Mutations in a nanobody designed against a MraZ domain-containing protein

The target is a MraZ domain-containing protein from Phycisphaerae, possibly a single domain of it. Its site combines a strand, the adjoining loop and nearby helices. All structures and outcomes here are computed, and none rests on a binding experiment.

Target sequence: MKFFGEVANQPVDPKGRLTIPKQFRAGLEEESQIFLHKYQLEVLRLVPFSTLKKEAKKYKKRAKARHLAREEFFRTFTPVTLDSQGRLLIPGVLRESYVSGDKVFVSGLGDYIKLYFNTSVEEIPDGKEHLDQIDSSA

Starting nanobody: QVKLEESGGGLVQAGGSLRLSCAASGRTFSLQEMGWFRQTPGKERELVAAIDWLDGDTHYADSVKGRFTISRDNAKSTVYLQMNSLKPEDTAVYYCAALLYSSPYVYWGPGTQVTVSS

Predicted complex (target, then binder):
Amino acid sequence: MKFFGEVANQPVDPKGRLTIPKQFRAGLEEESQIFLHKYQLEVLRLVPFSTLKKEAKKYKKRAKARHLAREEFFRTFTPVTLDSQGRLLIPGVLRESYVSGDKVFVSGLGDYIKLYFNTSVEEIPDGKEHLDQIDSSA
Amino acid sequence: QVKLEESGGGLVQAGGSLRLSCAASGRTFSLQEMGWFRQTPGKERELVAAIDWLDGDTHYADSVKGRFTISRDNAKSTVYLQMNSLKPEDTAVYYCAALLYSSPYVYWGPGTQVTVSS
């Protein structure tokens, strides 16, 4: 298990790039592939390939109890990559559906990361901090 | 791939109750999750309650826990929101929303007004 802690108010830029908190980057970079997962109405997951393999095995065991075809399960995952600045691009269709502002709440849950959109954040960090976050590796 | 229609909104006194309904039509066999959002002018939509279509697991915003109950009728492809102990702060347009396994989109209803007078 690699992903622990929570980070509020992570910026999403106008192009749909989400800056991943530094504490999560090493665990994602170890993986041959990482995926955005259409998980819940307000939530995408960021799922490493190692975790997807485990979940696919569990899904196979439960297939008899579900009316959902196996192919539909895998359609909920979209491969993504981190850039050199630790950002990922949220693909256009998912961006249109999930991204309603410029902030994301990021939560590590051991084997995967949850990305919460449309959260009721009463306070946004100081505008100076926001500008500094946009000016990433500089 | 689905069309959503809300009903049950209206005017109610503080402490009162309302029950919202949202009927889905179209590719309803692919429903993944349904839920309710609400929005007041000048604010972002916020999740109120959601229910997983397959296993019926629910989750709620902290502001409505213990007062609101989401439920579903799979045969009618309908989700309900029972709203009890209503407060003026619950005044908003309530939107039904749906996820389908077969589509990358979130589907939205047109919304229904709930007004709670003090």

Numbering is sequential along each chain, not by an antibody scheme. Initially, nanobody Q32, E33 and L99 meet the target's K38 to L41 stretch, while CDR3 also reaches the target helices carrying E72, V93 and S97. Each mutant is made from the running best and compared with it.

The first mutant, L to I at position 54 in CDR2, has far lower predicted affinity. The leucine only grazes target R66 and H67, yet no reliable binding mode remains. Such slight contact does not explain the loss.

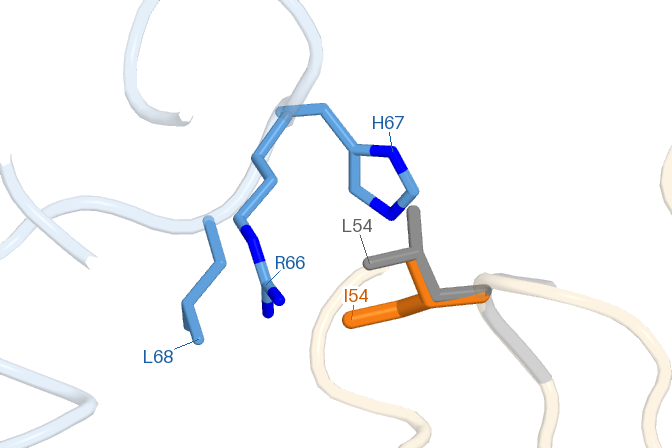
L to I at position 54 overlaid on the earlier pose near target R66, H67 and L68, with the old side chain gray, the new orange and target residues blue. These views use one predicted model apiece and draw its polar contacts as dashes; a bond that most other predictions lack is treated as absent in the text.

Q to Y at position 32 in CDR1 underperforms badly in silico. The glutamine hydrogen-bonds to the backbone of target K38 and Y39, whereas the mutant cannot be placed with confidence. A rigid ring probably cannot reproduce the bonds of a flexible amide.

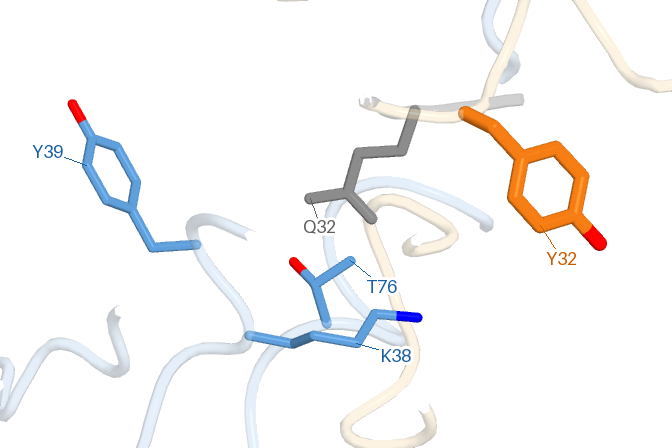
Q to Y at position 32 overlaid on the earlier pose, with target K38, Y39 and T76.

With G to L at position 35, predicted affinity is again much lower. The glycine lightly contacts target L41, and the mutant's placement is uncertain. An added side chain may occupy space that L41 needs.

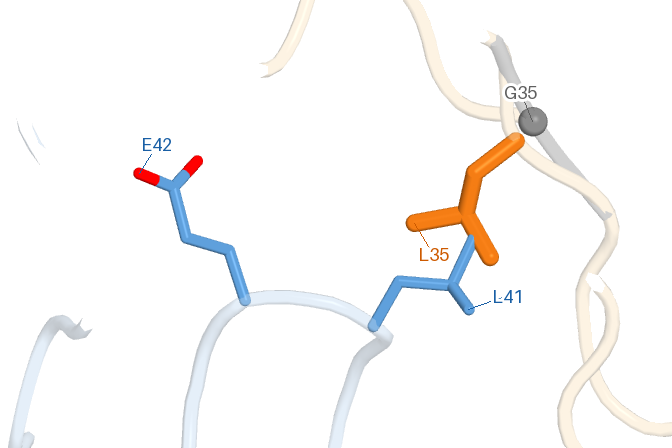
G to L at position 35 overlaid on the earlier pose, with target L41 and E42.

F to D at position 29, together with L to I at position 54, outperforms the starting design in silico and becomes the running best. Position 29 gives up a faint contact with target H67, and I54 brushes target A65 and R66. The nanobody shifts, so that its L47 forms a backbone-to-backbone hydrogen bond with target N118 and its H59 rests against target E42. Since I54 alone fares poorly, D29 appears to matter, by itself or in combination, perhaps by allowing this shift.

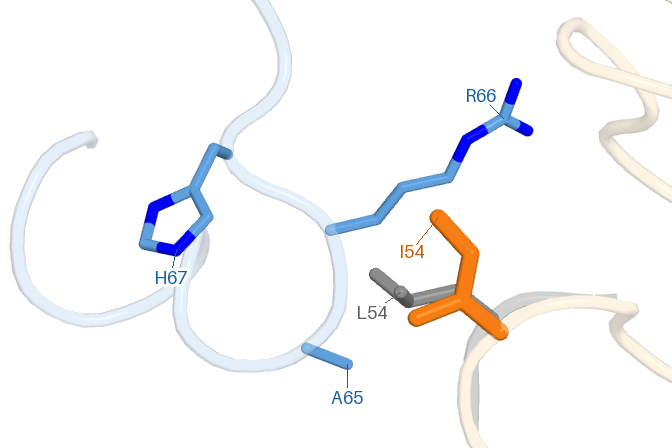
L to I at position 54, with target A65, R66 and H67.

Combining A to V at position 97 with L to F at position 99 lowers predicted affinity sharply. Both original CDR3 residues lie against target L41, and L99 also meets target K38 and Q40. The mutant has no dependable pose, possibly because one or both larger side chains crowd this patch.

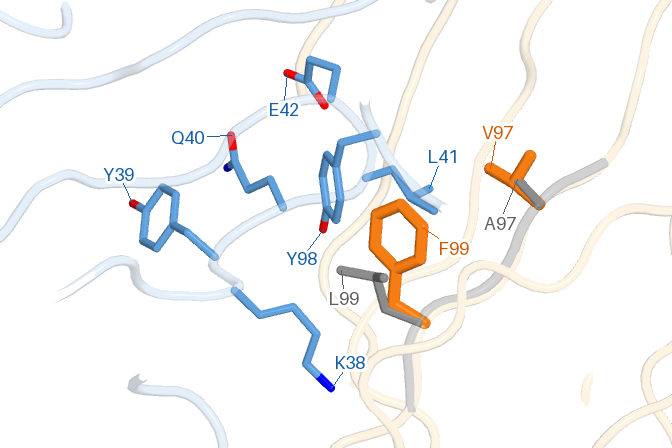
A to V at position 97 and L to F at position 99 overlaid on the earlier pose, with target K38 to E42 and Y98.

The pairing of D to W at position 29 and Y to W at position 105 greatly underperforms in silico. Nanobody D29 has no lasting contact, Y105 leans on target V93, and the mutant finds no clear position. Either large ring could be responsible.

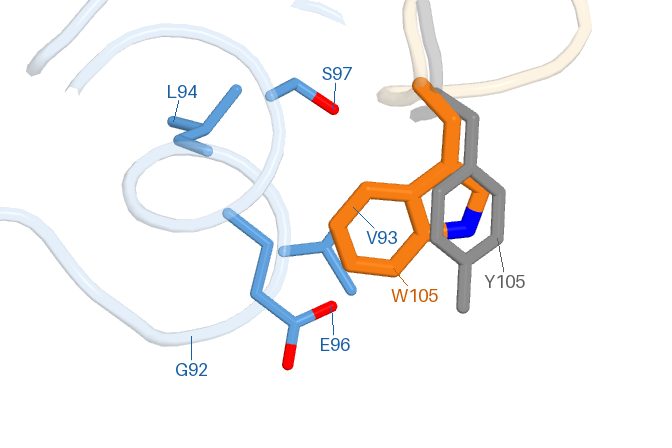
Y to W at position 105 overlaid on the earlier pose, with target G92, V93, L94, E96 and S97.

For S to L at position 30 with L to R at position 31, predicted affinity is far lower. Neither original residue touches the target consistently, so the contacts do not explain why the modelled complex becomes unreliable.

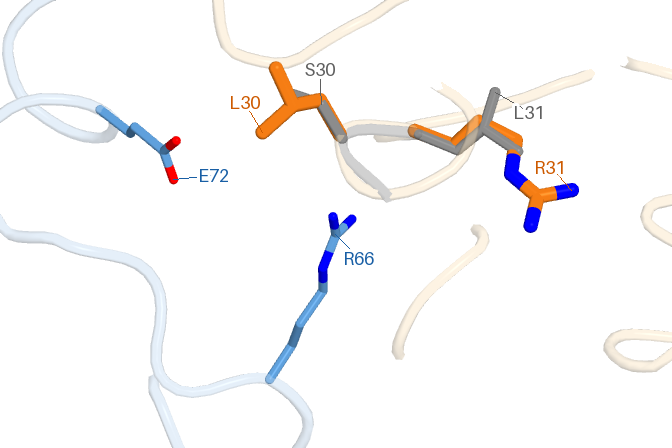
S to L at position 30 and L to R at position 31 overlaid on the earlier pose, with target R66 and E72.

L to F at position 31 plus Y to S at position 101 underperforms by a wide margin in silico, leaving no well-defined complex. Serine is too small to replace the tyrosine's packing against target L68, although the CDR1 mutation may also contribute.

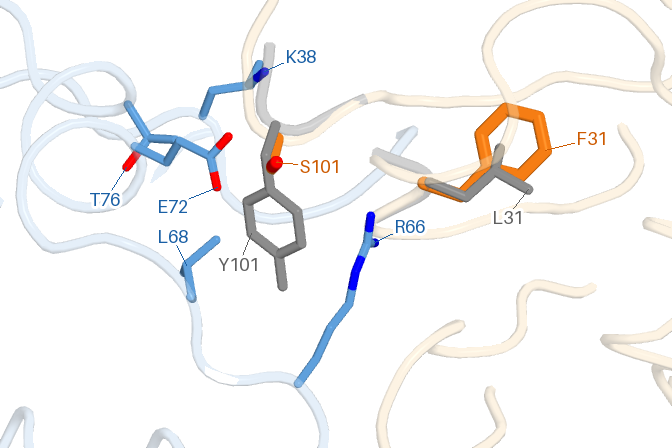
L to F at position 31 and Y to S at position 101 overlaid on the earlier pose, with target K38, R66, L68, E72 and T76.

When L to P at position 99 accompanies L to F at position 100, predicted affinity is much lower and the pose is uncertain. Nanobody L99 covers target K38, Q40 and L41, and the backbone of L100 hydrogen-bonds to K38. Proline could distort this segment, but its effect cannot be separated from that of phenylalanine.

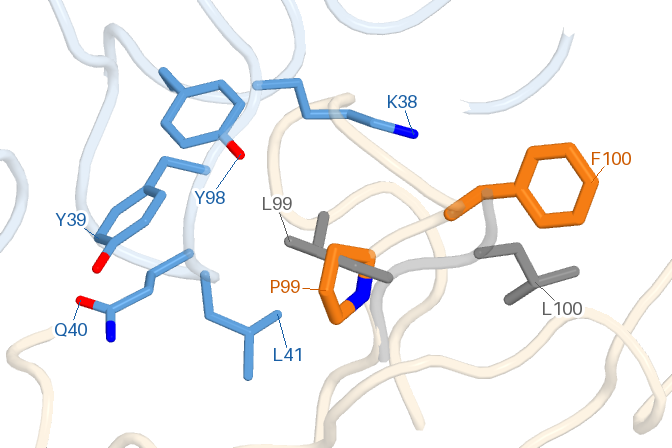
L to P at position 99 and L to F at position 100 overlaid on the earlier pose, with target K38 to L41 and Y98.

E to Y at position 33 with H to Q at position 59 strongly underperforms in silico. Nanobody E33 contacts target Q40 and bonds to the backbone of target L41, while H59 bonds to target E42. The mutant removes a negative charge near E42 but has no convincing pose, suggesting that the original contacts outweigh any repulsion.

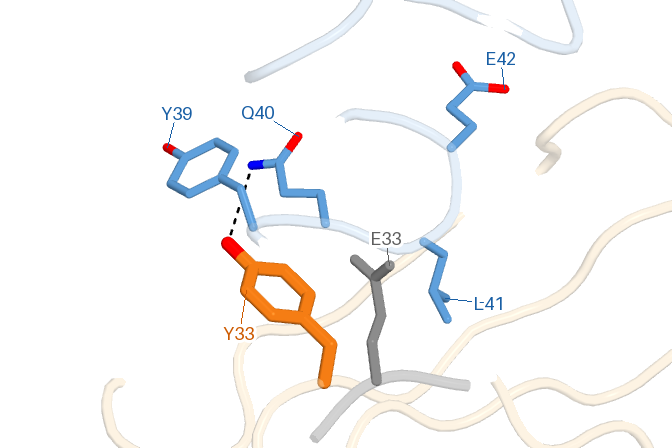
E to Y at position 33, with target Y39, Q40, L41 and E42.

On its own, Y to V at position 101 gives far lower predicted affinity. The tyrosine reaches target L68, whereas the valine mutant cannot be docked reliably. Hydrophobicity alone seems insufficient, and the ring's reach probably matters.

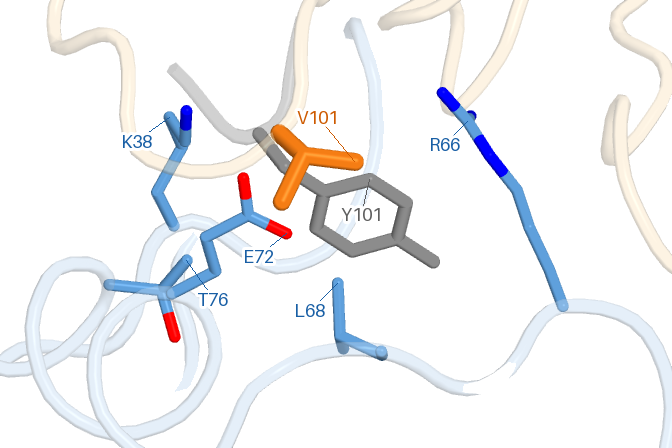
Y to V at position 101 overlaid on the earlier pose, with target K38, R66, L68, E72 and T76.

Y to R at position 105 outperforms the running best in silico and replaces it. Arginine keeps the contact with target V93 and adds a salt bridge to target E96. Its aliphatic stem and charged tip plausibly suit a helix presenting nonpolar and acidic residues together.

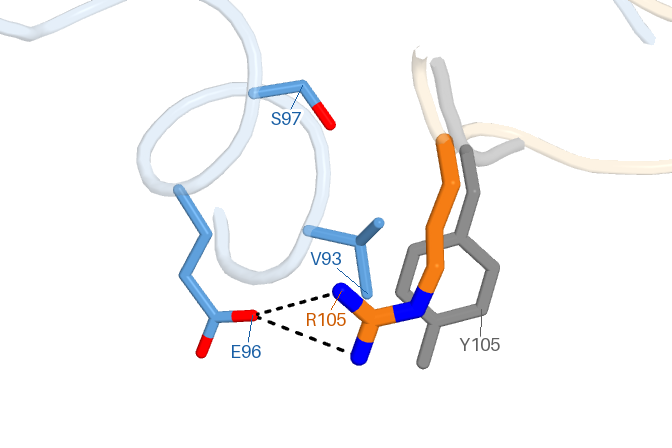
Y to R at position 105, with target V93, E96 and S97.

With H to Y at position 59 and P to A at position 104, predicted affinity is considerably lower and no trustworthy pose emerges. The histidine bonds to target E42, and the proline sits against target V93. Losing either that bond or proline's rigidity could account for this.

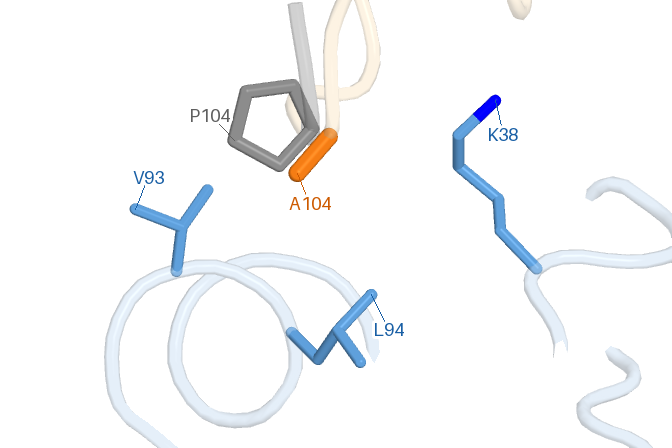
P to A at position 104, with target K38, V93 and L94.

D to N at position 52 with V to T at position 106 has higher predicted affinity, and both are carried forward. Position 52 loses a marginal contact with target R66. Nanobody T106 keeps the backbone hydrogen bond to target S97 but not valine's packing on S97 and Y98. Nanobody E44 now meets target G101, while R105 loses its contacts with target V93 and E96. These changes do not clearly explain the gain, and neither mutation is isolated.

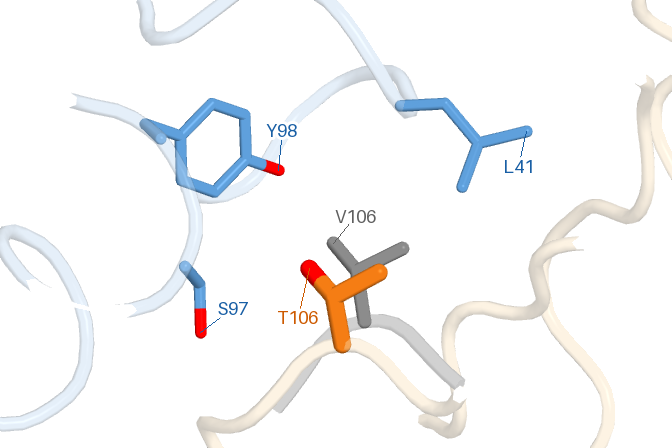
V to T at position 106, with target L41, S97 and Y98.

E to Q at position 33 with T to Y at position 106 underperforms heavily in silico. Glutamine preserves the glutamate's contacts without its charge, and tyrosine adds contacts with target L41, E42, S97 and Y98. However, the nanobody shifts, its E44 leaves target G101, and its L47 loses the backbone bond to target N118. The local gains may come at the cost of the wider fit.

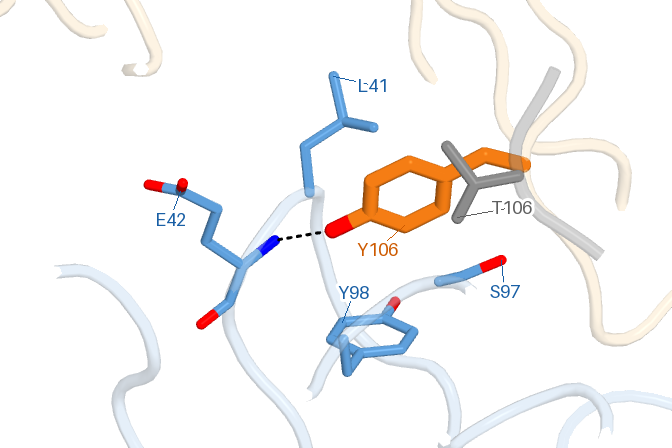
T to Y at position 106, with target L41, E42, S97 and Y98.

The best design overall carries D29, N52, I54, R105 and T106. It far outperforms the starting nanobody in silico, and its interface is modelled with confidence.

Final nanobody: QVKLEESGGGLVQAGGSLRLSCAASGRTDSLQEMGWFRQTPGKERELVAAINWIDGDTHYADSVKGRFTISRDNAKSTVYLQMNSLKPEDTAVYYCAALLYSSPRTYWGPGTQVTVSS

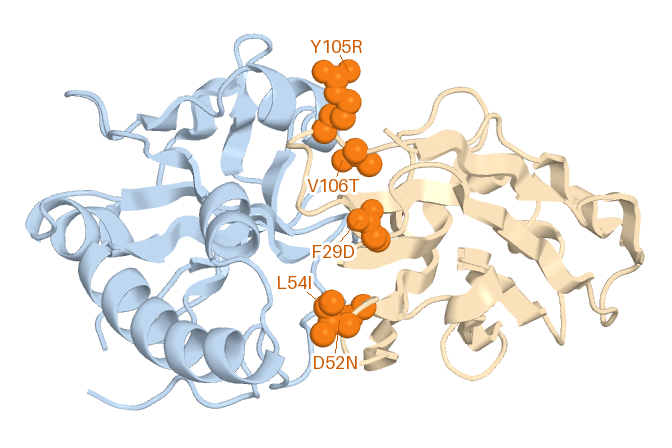
The final complex, with the target pale blue, the nanobody pale orange and side chains differing from the start as orange spheres.

For this target, the predictions favor a close fit around its K38 to E42 stretch. Nanobody Q32 and E33 supply polar groups to the target backbone, and H59 bonds to target E42. Small G35 and A97 leave room for target L41, which F37 and L99 pack against. The nanobody backbone bonds to target K38 at positions 100 and 103, to S97 at 106, and to N118 at framework position 47.

On the helices, the predictions favor a long aromatic side chain at nanobody position 101, which ends up against target E72 and T76, and retain P104 against target V93. Arginine is favored at 105, although its salt bridge does not persist. They argue against tyrosine at 32, leucine at 35 and short side chains at 101. More tentatively, since the evidence comes from paired mutations, they discourage added bulk around target L41, including at nanobody position 106.